Side chain changes in a minibinder against an archaeal isomerase

A tyrosine on a beta strand, with a hydrophobic patch of helix nearby, marked the binding site on the target, 5-carboxymethyl-2-hydroxymuconate Delta-isomerase from Nitrosopumilaceae. Every structure and every verdict on binding here was computed, not measured.

Target sequence: MPHIVLDQKINLFDFAILFKPLFQKSPLIKIHEMYTDVQGKNALFSTVVIDNSHHDYFIQVMTGKDRTTIRLLPATDPEKTDAVKQSLANLCLEIQKCYPDMNIIKSNLWDFLKTPIANE

Starting minibinder, 78 residues: QLSVEELFRALRRDERLRRAGEEAPVYFHVESPHLVVLRVLVRRSDAERVRARLREIARELEAKYPGLRIRIIVEVLN

Predicted complex (target, then binder):
């Protein structure tokens, strides 16, 4: 299961105000709408990937006392293509841009995390 | 008239939504000053009861904020 774990909690309500849609052109990756649960513990990000196929799914961000996890929402579990994995990395990098003191402490997506996002 | 940010904060503080969120994962997105989407993840057996409850909450919010429309999306788990 593709995942990224950051070493701090985030305030999802505050991040919802900061969040702007993320777009990558080749392959097409669009992370468009952020849904925040009323308890502030989870967010869902509507995501579209077009590589060799069309993928429509949610990325889930779960935040706790001392950690934040980014993963694919099990209910919409897409095929784990490189572009789908890149979408998780792109969201992680945007979170770190907004909260530069957060560090990744666990992931199986390190290959996708080493390149900055080009917005076009 | 509320801005997107003011509406977001109002929804965050709404006690009826908070109580609903204690029983099922309720998510919200403020699409515009006039449109809020509520998304709830429920088991099939709870879907009609939770939809009816959220519809009632939405009706009350729409009455409180003239021009506001609330769309409800029920996601069945599994």
């Amino acid at each position: 299961m593709p995942h990224i774990v950051l070493d701090q909690k985030i305030n999802l309500f505050d991040f919802a105000i900061l969040f702007k849609p993320l777009f990558q052109k080749s392959p097409l990756i669009k992370i468009h709408e952020m849904y925040t649960d009323v308890q502030g513990k989870n967010a869902l990000f509507s995501t579209v990937v077009i590589d060799n196929s069309h993928h429509d799914y949610f990325i889930q961000v779960m935040t706790g006392k001392d950690r934040t996890t980014i993963r694919l929402l099990p209910a919409t579990d897409p095929e784990k293509t490189d572009a789908v994995k890149q979408s998780l990395a792109n969201l992680c990098l945007e979170i770190q841009k907004c909260y530069p003191d957060m560090n990744i402490i666990k992931s199986n997506l390190w290959d996708f995390l080493k390149t900055p996002i080009a917005n076009e | 008239q509320l801005s997107v940010e003011e509406l977001f904060r109002a929804l965050r503080r709404d006690e009826r939504l908070r109580r609903a969120g204690e029983e099922a994962p309720v998510y919200f997105h403020v699409e515009s000053p006039h449109l809020v989407v509520l998304r709830v993840l429920v088991r099939r057996s709870d879907a009609e009861r939770v939809r009816a409850r959220l519809r009632e909450i939405a009706r009350e919010l729409e009455a409180k904020y003239p021009g506001l429309r609330i769309r409800i999306i029920v996601e069945v788990l599994n």

The binder's first strand ran alongside the target's, with backbone hydrogen bonds from Val26 to target Val38 and from Phe28 to target Thr36. Binder Tyr27, His29, Val37 and Arg39 surrounded target Tyr35, while binder Phe8 covered the helical patch. Each trial mutated the best design so far, the incumbent. Below, residues belong to the binder unless marked as the target's.

With Phe8→Trp and Glu22→Tyr in trial 1, predicted affinity fell sharply. The larger ring at position 8 kept target Phe13 and Ala16 but traded target Ile17 for Thr36, perhaps fitting the helical patch poorly. Tyr22 lost the glutamate's faint contact with target Gln39.

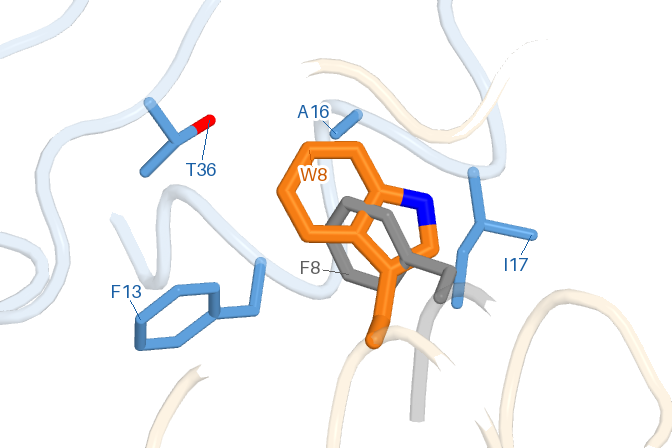
Phe8→Trp, with the old side chain gray, the new one orange, and target Phe13, Ala16, Ile17 and Thr36 blue. Dashes in these pictures mark polar contacts in a single prediction; a bond that most other predictions lack is treated as absent in the text.

For the Leu17→Ala and Arg18→Leu variant in trial 2, modelled binding strength shrank greatly. In the second helix, position 17 still grazed target Val38, but Leu18 lacked the arginine's backbone hydrogen bond to target Gln39. Shortening Leu17 may also have loosened the binder's own packing.

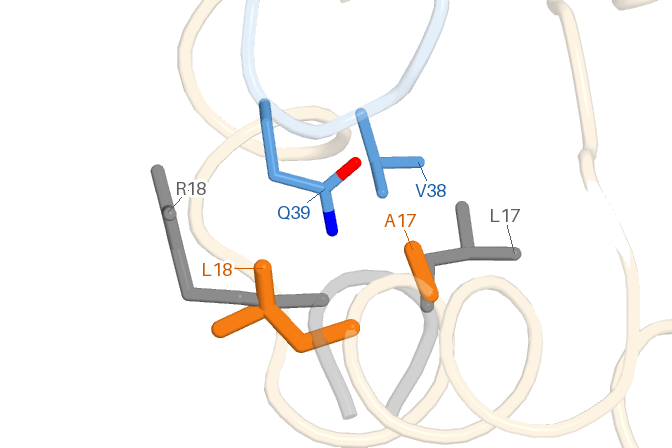
Arg18→Leu and Leu17→Ala beside target Val38 and Gln39.

Benchmarked against the incumbent, Val26→Tyr with Glu31→Gln ranked lower for predicted binding in trial 3. Tyr26 still lay against target Val38 but lost the backbone hydrogen bond, and Phe8 left target Ile17. Gln31 removed a like charge near target Glu33, apparently without making up for those losses.

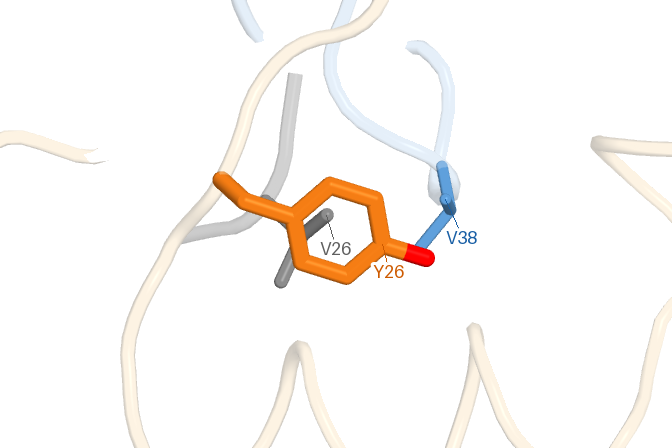
Val26→Tyr beside target Val38.

In trial 4, Tyr27→Phe and Val37→Ile seemed favorable to modelled binding, and both were carried forward. Phe27 kept the tyrosine's bed of target Tyr35, Thr36, Asp37, Asn42, Ala43 and Leu44, and Ile37 stayed on target Tyr35. The unchanged partners left the gain unexplained, though shedding a hydroxyl can make a ring cheaper to bury, and an extra methyl can tighten packing.

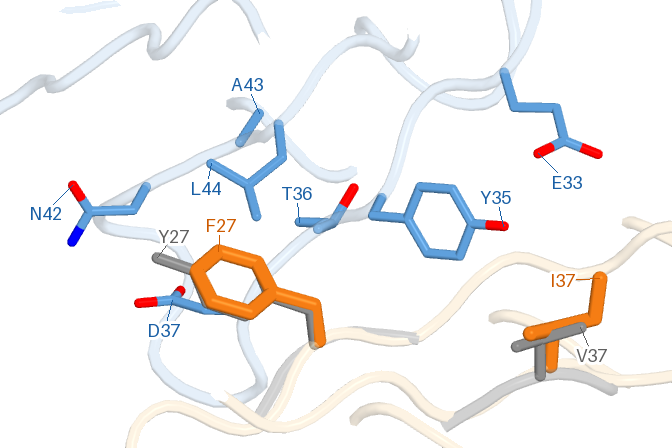
Tyr27→Phe and Val37→Ile with target Tyr35, Asp37, Asn42 and Leu44.

Relative to this new incumbent, Phe8→His with Leu11→Val was predicted to bind better in trial 5, and both were kept. His8 covered target Phe13, Ala16 and Ile17 as phenylalanine had, and position 11 made no lasting target contact before or after. Phe28 newly rested against target Thr36, suggesting that the smaller side chains let the interface settle.

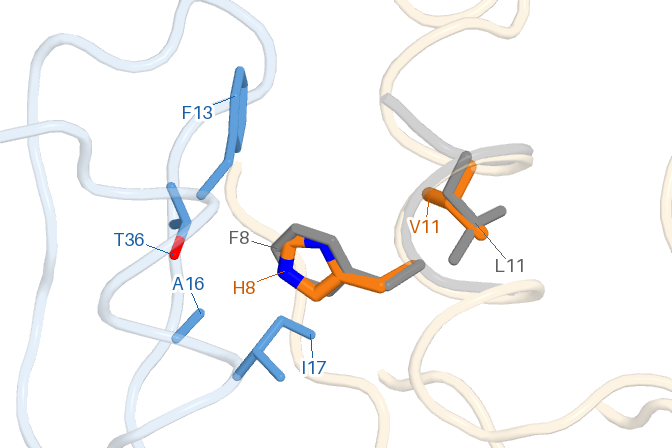
Phe8→His and Leu11→Val with target Phe13, Ala16, Ile17 and Thr36.

With Gly21→Ala and Glu75→Asp in trial 6, expected affinity rose, and the pair joined the incumbent. Position 21 still brushed target Val38 and Gln39, while Asp75 withdrew from a faint contact with target Phe58. Arg18 exchanged its hydrogen bond with target Gln39 for one to the backbone of target Val38, Phe28 left target Phe13, and Leu41 eased off target Leu73. Alanine may have steadied the second helix, but neither mutation was tested alone.

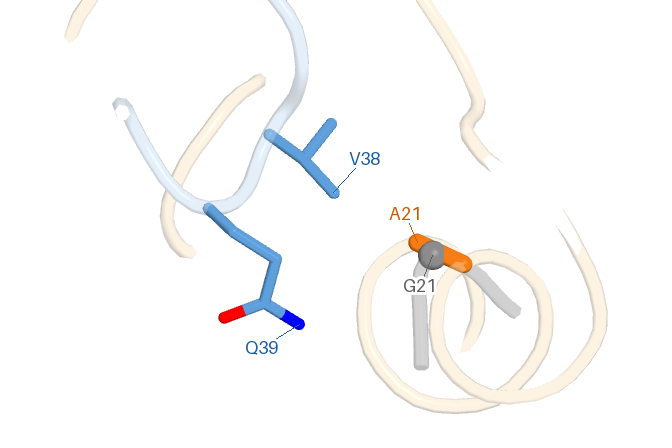
Gly21→Ala beside target Val38 and Gln39.

For Phe28→Thr with Ile37→Met in trial 7, computed binding weakened greatly. Thr28 kept the backbone pairing and added a hydrogen bond to target Thr36, but lost the ring's packing against target Thr36 and Val38. Met37 scarcely reached target Tyr35, and His8 left target Ala16 and Ile17. The new polar contact was apparently poor compensation.

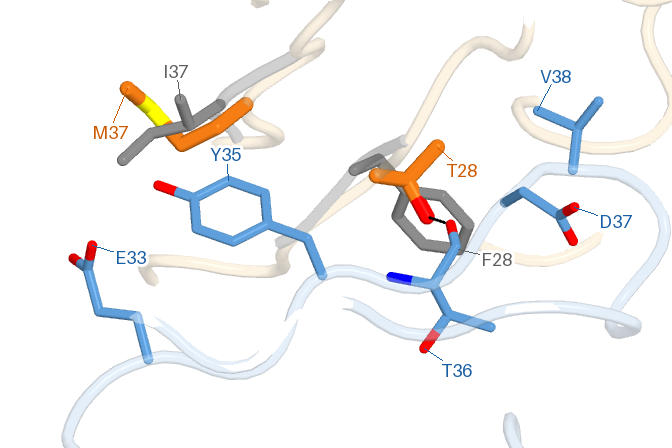
Phe28→Thr and Ile37→Met with target Tyr35, Thr36 and Val38.

Set against the incumbent, Phe27→Met with Arg39→Ala ranked lower for predicted binding in trial 8. Methionine reached the same target residues as the ring. Ala39 still touched target Tyr35 but gave up arginine's hydrogen bond to it and the contact with target Phe58. Val26 also lost its backbone bond, so the cost may have been spread across the sheet.

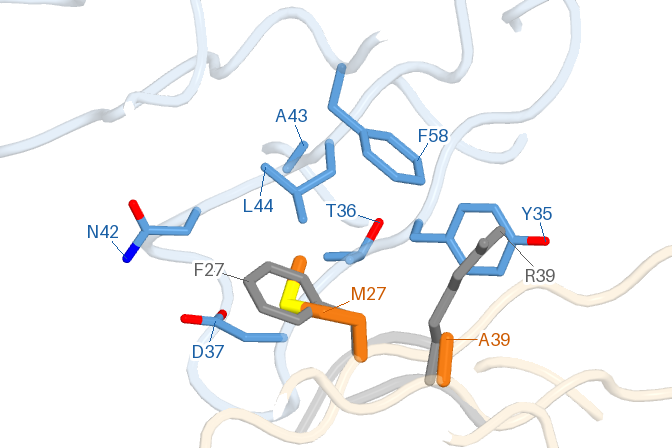
Phe27→Met and Arg39→Ala with target Tyr35, Leu44 and Phe58.

In trial 9, Phe28→Glu and Glu31→Lys appeared unfavorable to modelled binding. Lys31 turned the like-charge pairing with target Glu33 into a salt bridge. Glu28, however, retained only its backbone bond, and the first helix lost contacts with target Phe13, Ala16 and Ile17. Putting a charge in place of a packed ring probably outweighed the bridge.

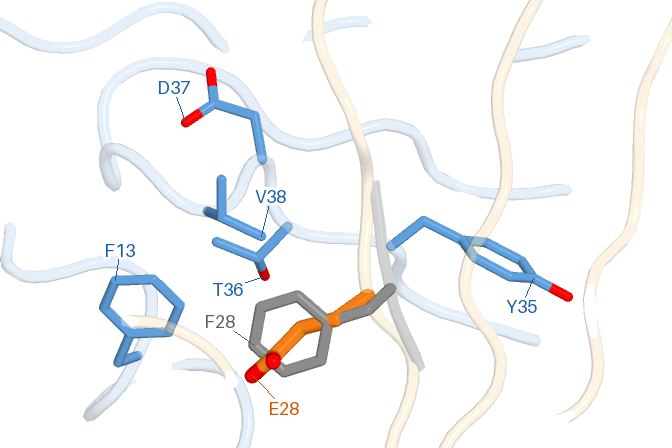
Phe28→Glu with target Phe13, Thr36 and Val38.

Relative to the incumbent, His8→Tyr with Phe28→His was predicted to bind far worse in trial 10. Tyr8 only skimmed target Ala16, leaving the patch that histidine had covered. His28 reached target Phe13 and added a hydrogen bond to the backbone of target Thr36, but lost target Val38. Bulk at 8 and polarity at 28 were both plausible causes.

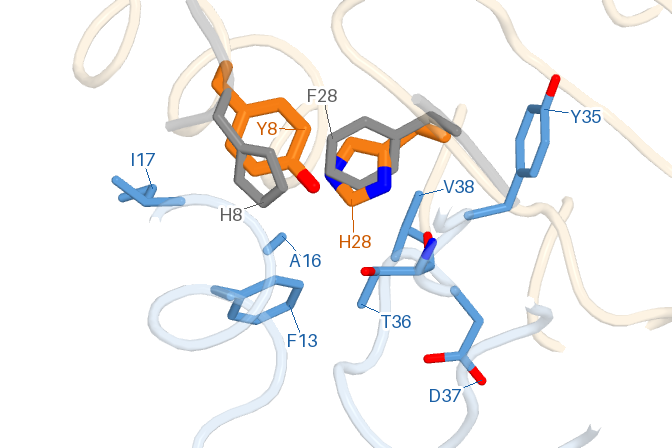
Phe28→His and His8→Tyr with target Phe13, Ala16, Ile17, Thr36 and Val38.

With His8→Phe and Arg12→Tyr in trial 11, expected affinity dropped steeply. The restored Phe8 touched target Thr36 instead of Ile17, Tyr12 swung from target Phe13 to Val38 and Gln39, and Leu17 lost target Val38. Phe8 had reached target Ile17 in the starting design, so its fit likely depended on its neighbors.

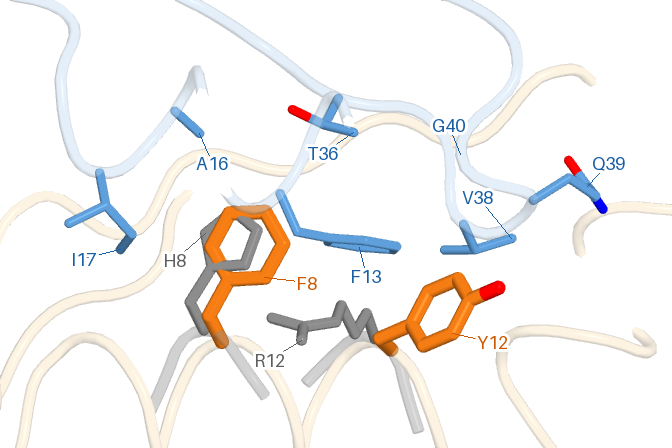
His8→Phe and Arg12→Tyr with target Phe13, Ile17, Thr36, Val38 and Gln39.

For Phe27→Ile with Glu31→Leu in trial 12, predicted binding strength shrank drastically. The variant could not be placed reliably, so its contacts offered no explanation. A branched isoleucine may have been unable to replace the flat ring across the target's strands.

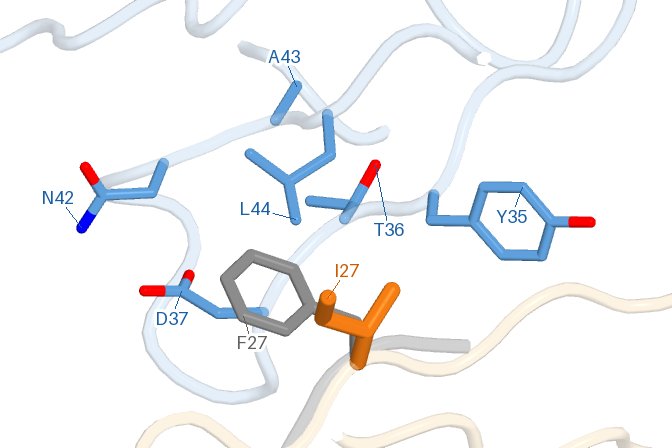
Phe27→Ile with target Tyr35, Asp37, Asn42 and Leu44.

Benchmarked against the incumbent, Arg39→Leu with Ile72→Val ranked about equally for computed binding in trial 13 and was not adopted. Leu39 lay against target Tyr35 and Phe58 without arginine's hydrogen bond, suggesting that nonpolar reach mattered more there. Position 72 stayed off the interface, and Leu17 lost target Val38.

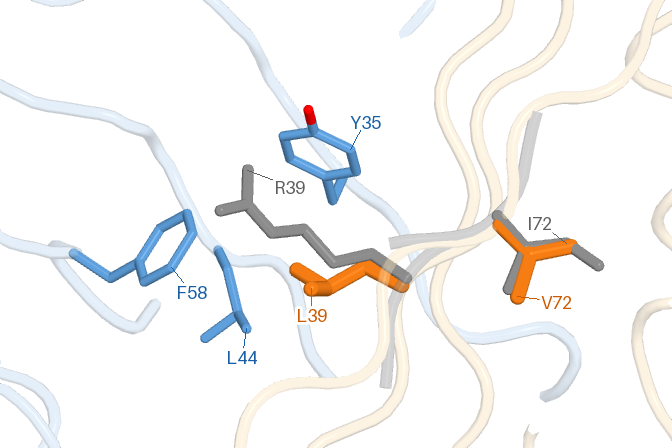
Arg39→Leu and Ile72→Val with target Tyr35, Leu44 and Phe58.

In trial 14, Phe27→Leu and Leu61→Ser seemed unfavorable to predicted binding. Leu27 fell short of target Asn42 and Ala43. Nearby contacts shifted, with Phe28 gaining target Phe13 and His29 losing target Glu33. Position 61 had no steady target partner, but serine could have weakened the third helix.

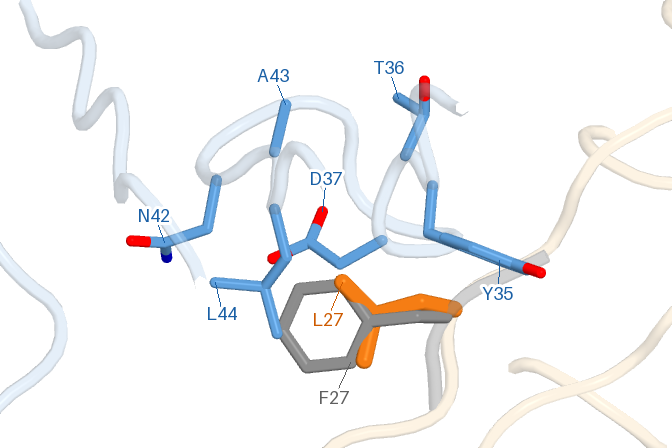
Phe27→Leu with target Tyr35, Asn42, Ala43 and Leu44.

Compared with the incumbent, Val26→Phe with Phe28→Val was expected to bind far worse in trial 15. Like tyrosine earlier, Phe26 touched target Val38 but forfeited the backbone bond. Val28 kept its own backbone bond without the ring's packing, and His8 left target Ala16 and Ile17. A ring at 26 apparently could not stand in for one at 28.

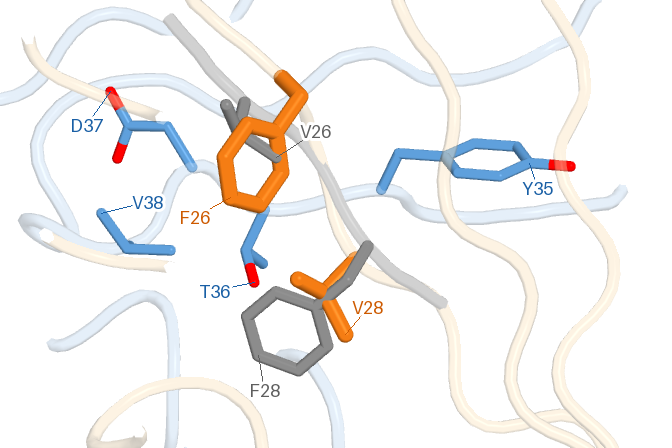
Phe28→Val and Val26→Phe with target Thr36, Asp37 and Val38.

With Arg18→Gln and Val26→Ile in trial 16, predicted affinity stayed about level, and the incumbent remained. Both positions preserved their hydrogen bonds to the backbone of target Val38, and Gln18 also leaned against that residue. Isoleucine, beta-branched like valine, probably supported the extended backbone needed for pairing.

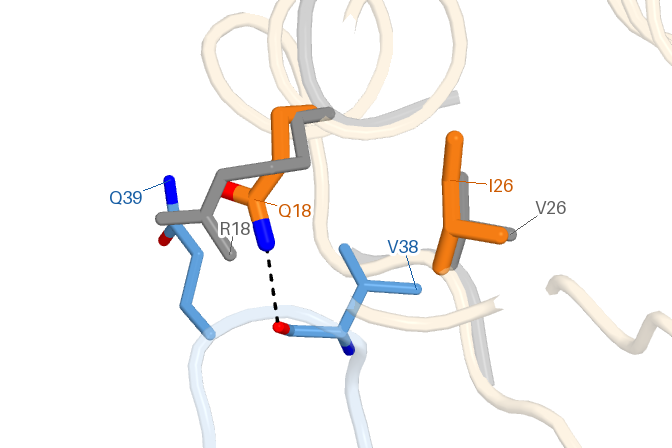
Val26→Ile and Arg18→Gln beside target Val38 and Gln39.

For Glu22→Arg with Leu41→Phe in trial 17, modelled binding strength was roughly unchanged, and neither was kept. Arg22 lost a marginal contact with target Gln39. Where leucine had grazed target Leu44 and Leu73, Phe41 pressed against both and against target Phe58. The contacts did not explain why this added packing brought no net gain.

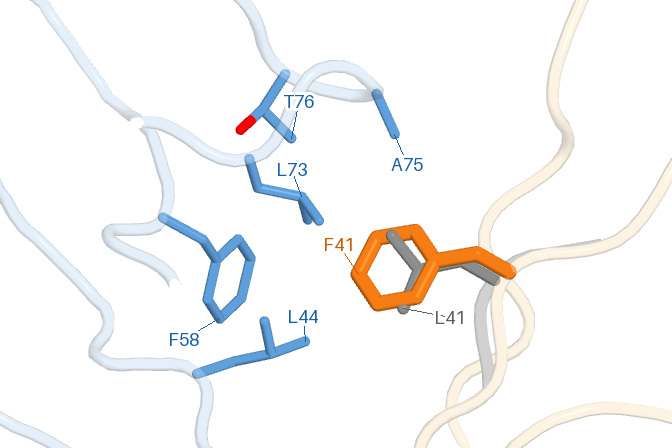
Leu41→Phe with target Leu44, Phe58 and Leu73.

Set against the incumbent, Arg12→Trp with Phe27→Ser ranked far lower for predicted binding in trial 18. No dependable complex emerged. Serine presumably left the ring's bed around target Tyr35 and Leu44 empty, and tryptophan may have fitted poorly where arginine had met target Phe13.

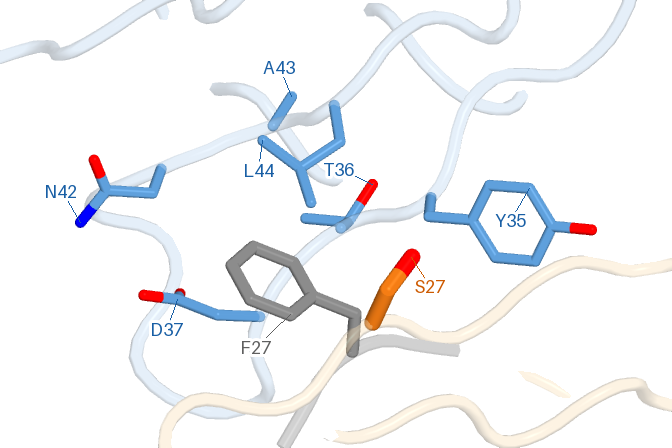
Phe27→Ser, with the variant overlaid on the earlier design's pose, near target Tyr35, Asn42 and Leu44.

In trial 19, Arg12→Phe and Val26→Arg appeared strongly unfavorable to computed binding. The binder's placement was too uncertain to read new contacts. Either the contact of Arg12 with target Phe13 or the backbone bond of Val26 with target Val38 may have been disturbed.

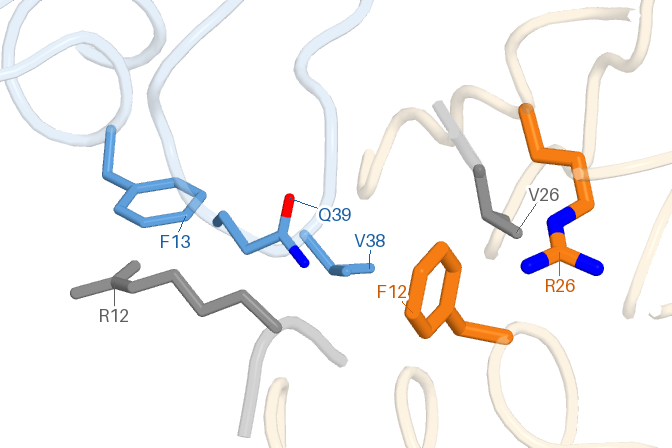
Val26→Arg and Arg12→Phe with target Phe13, Val38 and Gln39.

The best design overall came from trial 6 and carried Phe8→His, Leu11→Val, Gly21→Ala, Tyr27→Phe, Val37→Ile and Glu75→Asp. It had a confidently modelled interface and was predicted to bind far better than the start.

Final sequence: QLSVEELHRAVRRDERLRRAAEEAPVFFHVESPHLVILRVLVRRSDAERVRARLREIARELEAKYPGLRIRIIVDVLN

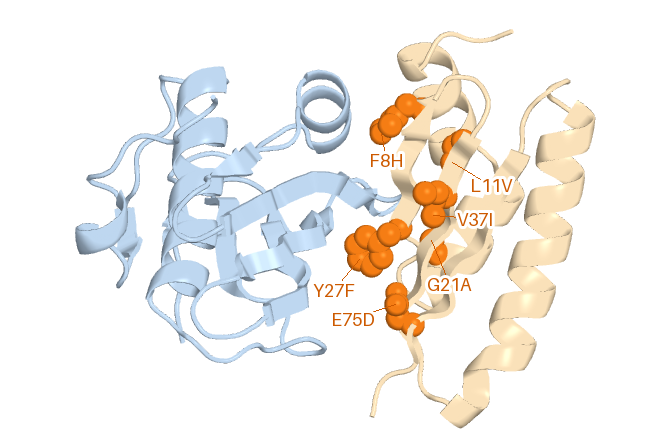
The whole final complex, with the target pale blue, the binder pale orange, and side chains that differ from the start as orange spheres.

The predictions favored a binder that paired its backbone with target Thr36 and Val38, using valine or isoleucine at 26 and phenylalanine at both 27 and 28. Around target Tyr35 they favored isoleucine at 37 and a side chain at 39 long enough to reach target Phe58, whether arginine or leucine. The target's helical patch suited His8 and Arg12, with Val11 alongside, while the binder's second helix did well with Ala21 and with arginine or glutamine at 18 bonding to target Val38.

Because mutations came in pairs, blame on any single one remained an inference. With that caution, the predictions argued against aromatic rings at 12 or 26, tryptophan or tyrosine at 8, and giving up either central phenylalanine, even when a new hydrogen bond or salt bridge came in exchange.